# Mutating a minibinder against an HTH-type transcriptional regulator

The target was a bacterial HTH-type transcriptional regulator.

Target sequence: MTDNPQIENEIINDFAQAYAALGHSSLMGKIVALLIISKDPLSLDQISERLEMSKGPVSQIARRLKEHKLIEKVWIPGDRKDYYRAVDDIFGQAFLNYSRSMMQNRQIAEKYLDATRSSGDPAMDYLHERMLEMQRFYTMMGTFNHDFIAQWREKRLQEKEPVE

Starting binder sequence: MSKEELEKALKDFEEDPDNPDNYKRLLKAVEEAGILEGLVDRLRKEGYSDQEIASGYAAFLQQLKNHII

All structures and mutational effects described here were computed, with none measured at the bench.

## Phe60Asp

Phe60, in the binder's fourth helix, lay against the target's Phe144, Asn145 and Phe148. Compared with the starting design, Phe60Asp produced far looser predicted binding. The mutant could not be placed reliably on the target, probably because a small, charged carboxylate is costly to bury among aromatic rings. The starting design remained the incumbent.

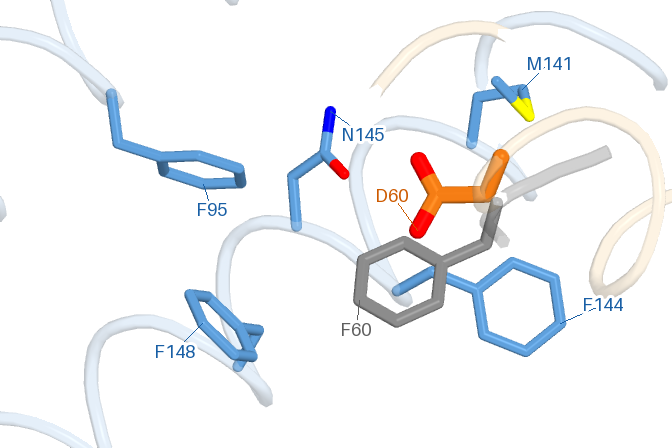
Phe60Asp, with the old side chain in gray, the new one in orange, and target residues including Phe144, Asn145 and Phe148 in blue. In every panel, a dashed line is a polar contact in that particular model; some don't hold up in repeat predictions, and the text doesn't count them.

## Tyr57Met

Tyr57, also in helix 4, touched target Phe144. For the Tyr57Met mutant, predicted binding strength stayed about the same. Methionine met the same ring, suggesting that a flexible hydrophobic chain could stand in here. The mutation was not carried forward.

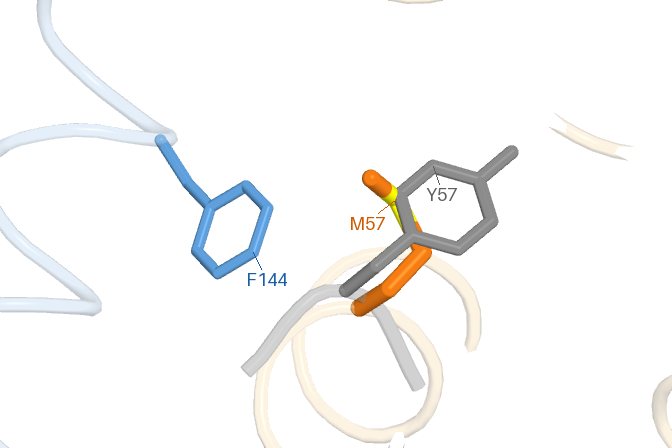
Tyr57Met beside target Phe144.

## Leu39Val, Leu43Phe and Leu64Gly

In binder helix 3, Leu39 contacted target Phe144 and Asp147, and Leu43 contacted target Met140, Thr143 and Phe144. Leu64, in helix 4, met target Phe95. In the triple mutant, modelled recognition of the target was essentially intact.

Val39 retained only Phe144, Phe43 kept the leucine's partners, and Gly64 made no lasting contact. A new backbone hydrogen bond from binder Gly47 to target Arg136 may have offset the lost packing. The incumbent stayed.

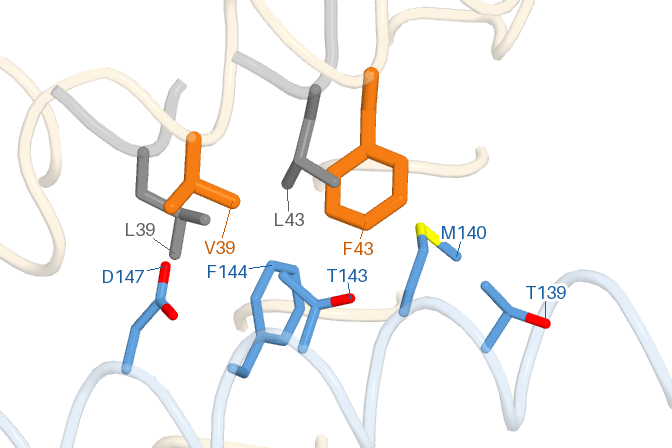
Leu43Phe and Leu39Val near target Met140, Thr143, Phe144 and Asp147.

## Ser55Lys

Ser55, in helix 4, had no consistent target partner. With Ser55Lys, the binder ranked above the incumbent in predicted binding and replaced it. The lysine found no partner either. Elsewhere, binder Ala59 gained target Met141, while binder Leu43 and His67 lost target Thr143 and Phe95, respectively. These shifts did not clearly explain the gain.

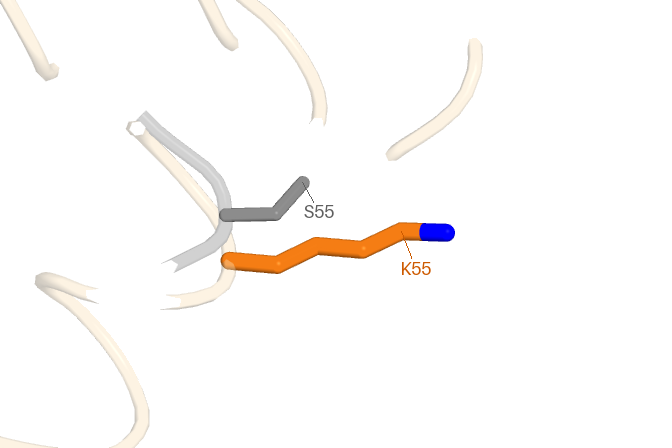
Ser55Lys, with no target residue near enough to draw.

## Glu14Met, Gln63Arg and Ile68Pro

Glu14, in helix 1, did not engage the target. Gln63, in helix 4, touched target Phe95 and Tyr98 and hydrogen-bonded to Asn145, while Ile68, in the binder's tail loop, touched target Tyr19 and Leu22. Together, the mutations made for a better predicted binder, and all three were kept.

Met14 still had no regular partner, Arg63 retained only Tyr98, and Pro68 settled against target Phe15, Ala18 and Tyr19. Proline may have stiffened the tail against this hydrophobic patch, but no single mutation could be credited.

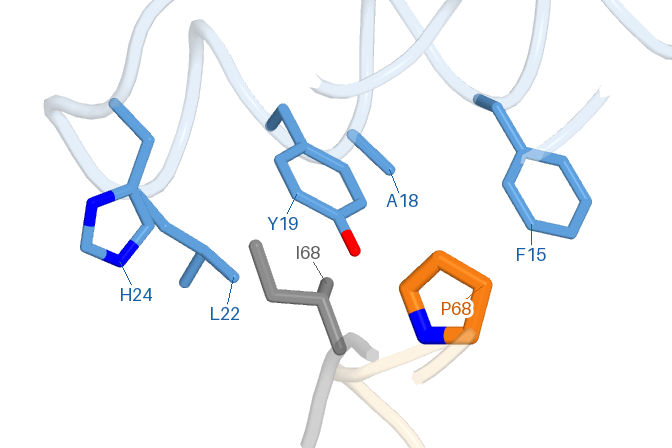
Ile68Pro near target Phe15, Ala18, Tyr19 and Leu22.

## Tyr48Thr

Tyr48, in the loop between binder helices 3 and 4, rested on target Arg136 and Met140 and hydrogen-bonded to their backbone. Predicted affinity went sharply down with Tyr48Thr, which was discarded.

Threonine only grazed Met140. Binder Glu52 also lost its salt bridge to Arg136, and binder Leu43 parted from target Met140 and Thr143. Although threonine has a hydroxyl, it was probably too short to anchor this end of the interface.

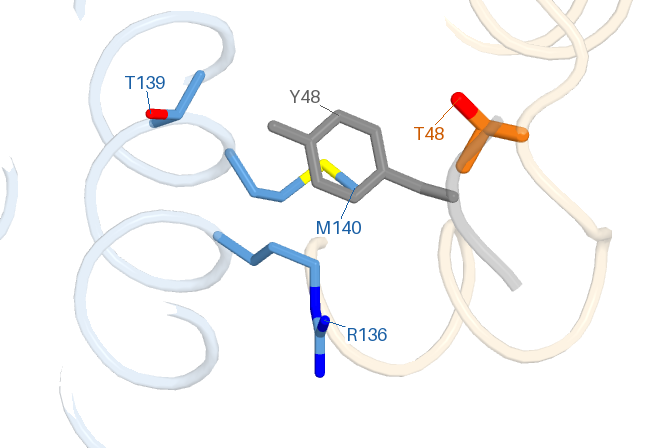
Tyr48Thr beside target Arg136, Thr139 and Met140.

## Pro68Gly

The binder's Pro68 sat on target Phe15, Ala18 and Tyr19. Compared with the incumbent, Pro68Gly produced looser predicted binding. Glycine merely brushed target Tyr19 and Leu22, and its tail neighbours lost contacts too. Removing the ring likely cost both hydrophobic surface and rigidity, so proline stayed.

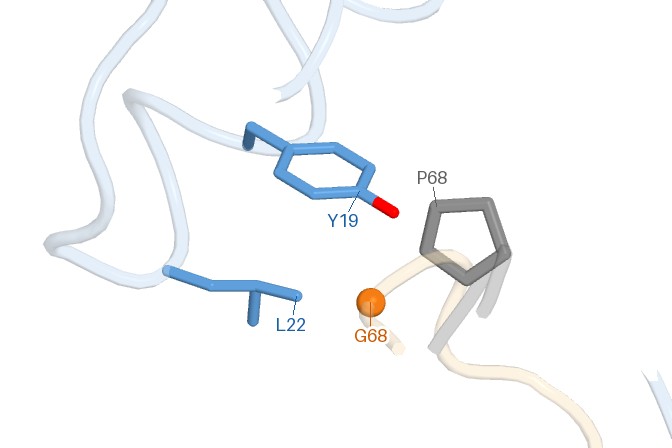
Pro68Gly near target Tyr19 and Leu22, with the old binder overlaid on the new pose.

## Gln62Met

Gln62, in helix 4, made no sustained contact with the target. For the Gln62Met mutant, computed binding strength grew, and it became the incumbent. Methionine did not engage the target either, although binder Ile69 traded target Ile36 for Leu70. The contacts left the improvement unexplained.

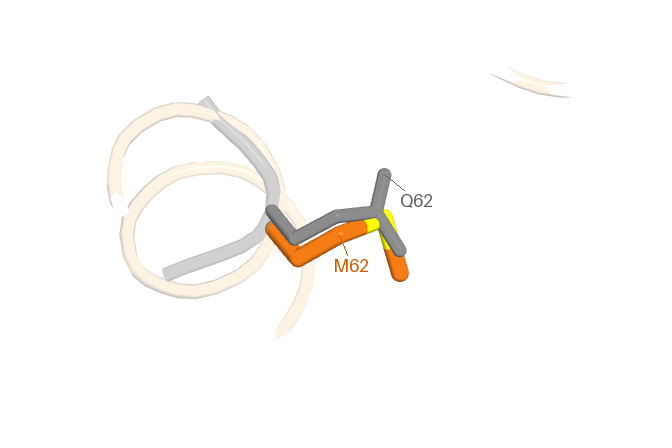
Gln62Met, with no target residue within drawing distance.

## Arg42Lys, Tyr57Ile and Arg63Tyr

Arg42, in binder helix 3, formed a salt bridge with target Asp147. Binder Tyr57 and Arg63 touched target Phe144 and Tyr98, respectively. In this mutant, predicted recognition was much poorer, and none of the mutations was kept.

Lys42 preserved the salt bridge and added target Thr143, Ile57 still met Phe144, and Tyr63 added target Phe95. However, binder Leu64 lost target Phe95 and Phe148. Disturbed packing may have contributed, but this mutant alone could not separate the causes.

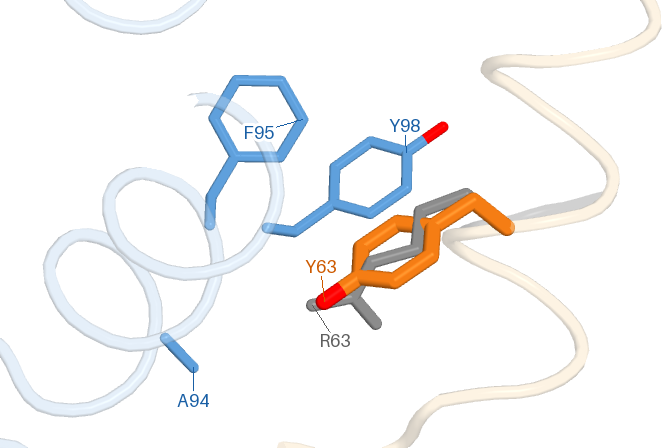
Arg63Tyr in the triple mutant, near target Ala94, Phe95 and Tyr98.

## Tyr57Phe

The ring of binder Tyr57 leaned on target Phe144. With Tyr57Phe, the binder ranked below the incumbent in predicted binding, so tyrosine stayed. Phenylalanine kept that contact, while binder Tyr48 lost its hydrogen bond to the backbone of target Met140. A simple need for the hydroxyl seemed unlikely, since methionine had been tolerated in the starting design, and the cause remained unclear.

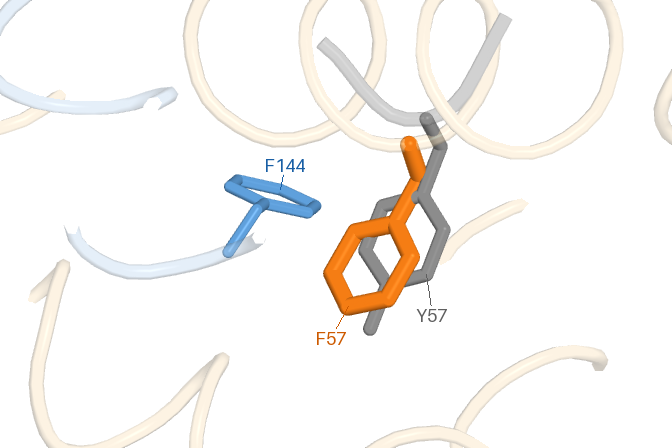
Tyr57Phe beside target Phe144.

## Arg63Tyr

Binder Arg63, which lay along target Tyr98, was next mutated alone. Arg63Tyr made for a worse predicted binder and was dropped. Tyrosine touched target Phe95 as well as Tyr98, but the extra packing apparently did not replace arginine's charge or flexibility. The loss was smaller than when Arg42Lys and Tyr57Ile accompanied it, suggesting that one or both had added harm.

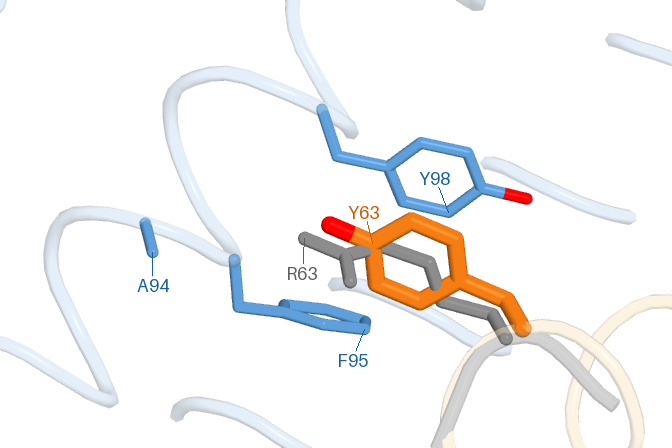
Arg63Tyr alone, near target Ala94, Phe95 and Tyr98.

## Arg63Trp

Arg63Trp put a larger ring in place of the same arginine on target Tyr98. Predicted affinity went down, and the incumbent stood. Tryptophan spread over target Ala94, Phe95 and Tyr98, while binder Leu64 lost Phe95 and binder Ala59 lost target Met141. Besides removing a charge, the bulky ring may have displaced its neighbours.

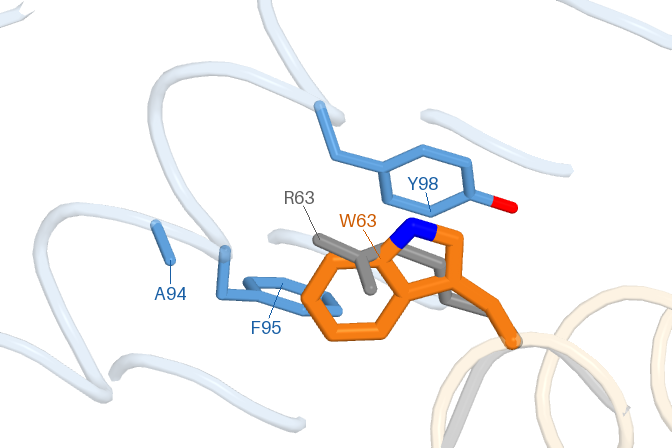
Arg63Trp near target Ala94, Phe95 and Tyr98.

## Ile69Met

Ile69, the binder's C-terminal residue, nestled among target Val32, Leu70, Ile90, Phe91 and Ala94. Relative to the incumbent, Ile69Met produced looser modelled binding and was not kept. Methionine retained all these partners and added target Ile36. The pocket may have preferred a compact, branched side chain, which gives up less freedom on burial.

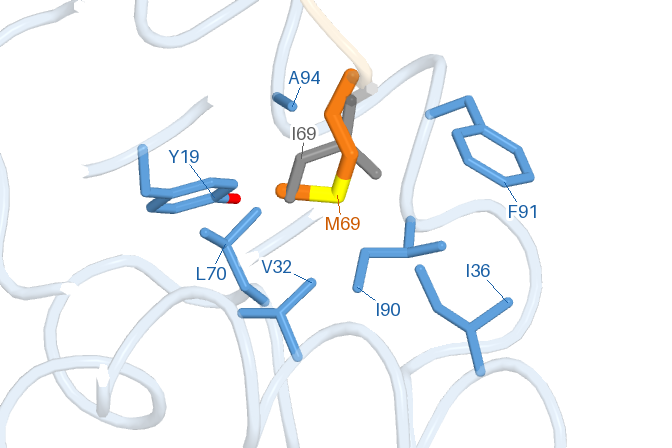
Ile69Met among target Val32, Ile36, Leu70, Ile90, Phe91 and Ala94.

## Ala59Glu

Ala59, in binder helix 4, touched target Met141. For the Ala59Glu mutant, predicted binding strength shrank, so alanine stayed. Glutamate hydrogen-bonded to target Tyr98 and contacted target Met102, Phe137 and Met141. Stripping water from a charge in such nonpolar surroundings probably cost more than the new bond repaid.

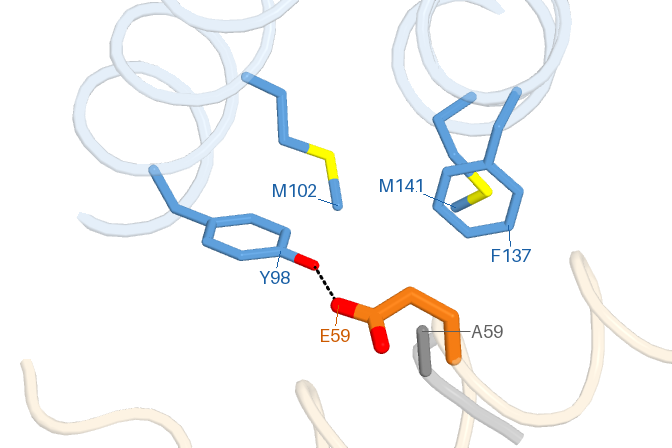
Ala59Glu among target Tyr98, Met102, Phe137 and Met141.

## Tyr48Phe, Ala59Asp and Ile69Leu

Binder Tyr48 gripped target Arg136 and Met140, binder Ala59 met target Met141, and binder Ile69 occupied the pocket around target Phe91. In the triple mutant, computed recognition was far poorer, and the incumbent remained.

No dependable bound arrangement emerged. Losing the tyrosine's hydrogen bonds, burying an acid and reshaping the terminal side chain were all plausible causes that could not be told apart.

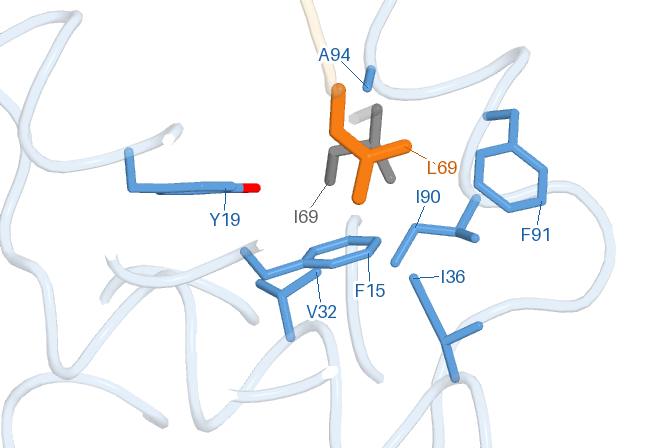
Ile69Leu near target Val32, Ile36, Ile90, Phe91 and Ala94.

## Arg63Leu

Arg63Leu replaced the binder arginine on target Tyr98 with a smaller aliphatic residue. This mutant ranked below the incumbent in predicted binding and was set aside. Leucine touched target Phe95 and Tyr98, and binder His67 gained packing and a hydrogen bond with Tyr98. As with tyrosine and tryptophan, added contact brought no benefit, suggesting that a long, charged side chain suited this position better.

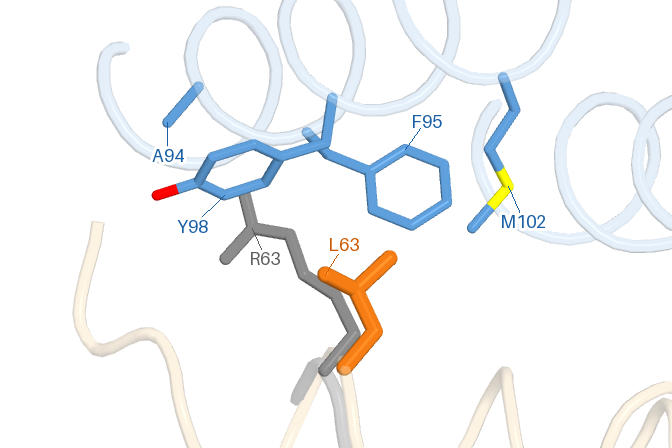
Arg63Leu near target Ala94, Phe95, Tyr98 and Met102.

## The resulting design

The best design carried Glu14Met, Ser55Lys, Gln62Met, Gln63Arg and Ile68Pro. It was predicted to bind far better than the starting design, with a confidently modelled interface.

Final binder sequence: MSKEELEKALKDFMEDPDNPDNYKRLLKAVEEAGILEGLVDRLRKEGYSDQEIAKGYAAFLMRLKNHPI

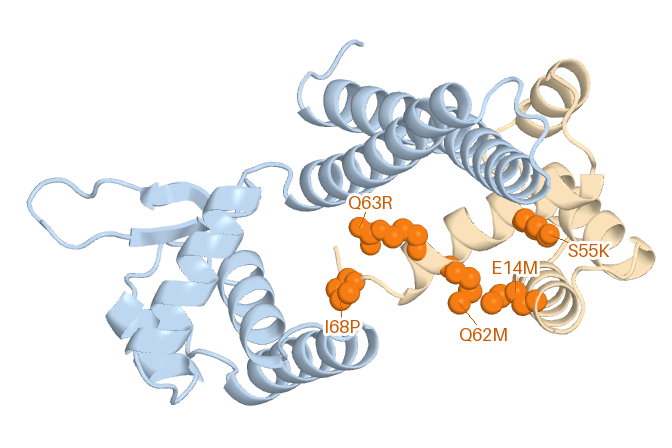
The final complex, with the target in pale blue, the binder in pale orange, and side chains that differ from the start as orange spheres.

## What the predictions favored

The predictions favored hydrophobic coverage of the target's Phe95, Met140, Phe144 and Phe148, supplied by binder Leu36, Leu39, Leu43, Tyr57, Phe60 and Leu64. Positions 39, 43 and 64 tolerated a combined change. Polar anchoring came from binder Tyr48, long enough to hydrogen-bond to the target backbone, and from binder Arg42 and Glu52, paired with target Asp147 and Arg136.

In the binder's tail, the preferred residues were a rigid proline at 68 and a branched isoleucine at 69. Helix 4 did best with a small alanine at 59 and arginine at 63, while Lys55 and Met62 helped without steady target contact.

The changes to avoid were acids at binder positions 59 and 60, a short side chain at 48, phenylalanine at 57, aromatic or aliphatic replacements at 63, glycine at 68 and methionine at 69. Several of these touched more of the target yet weakened predicted binding, so suitable chemistry appeared to matter more than added contact.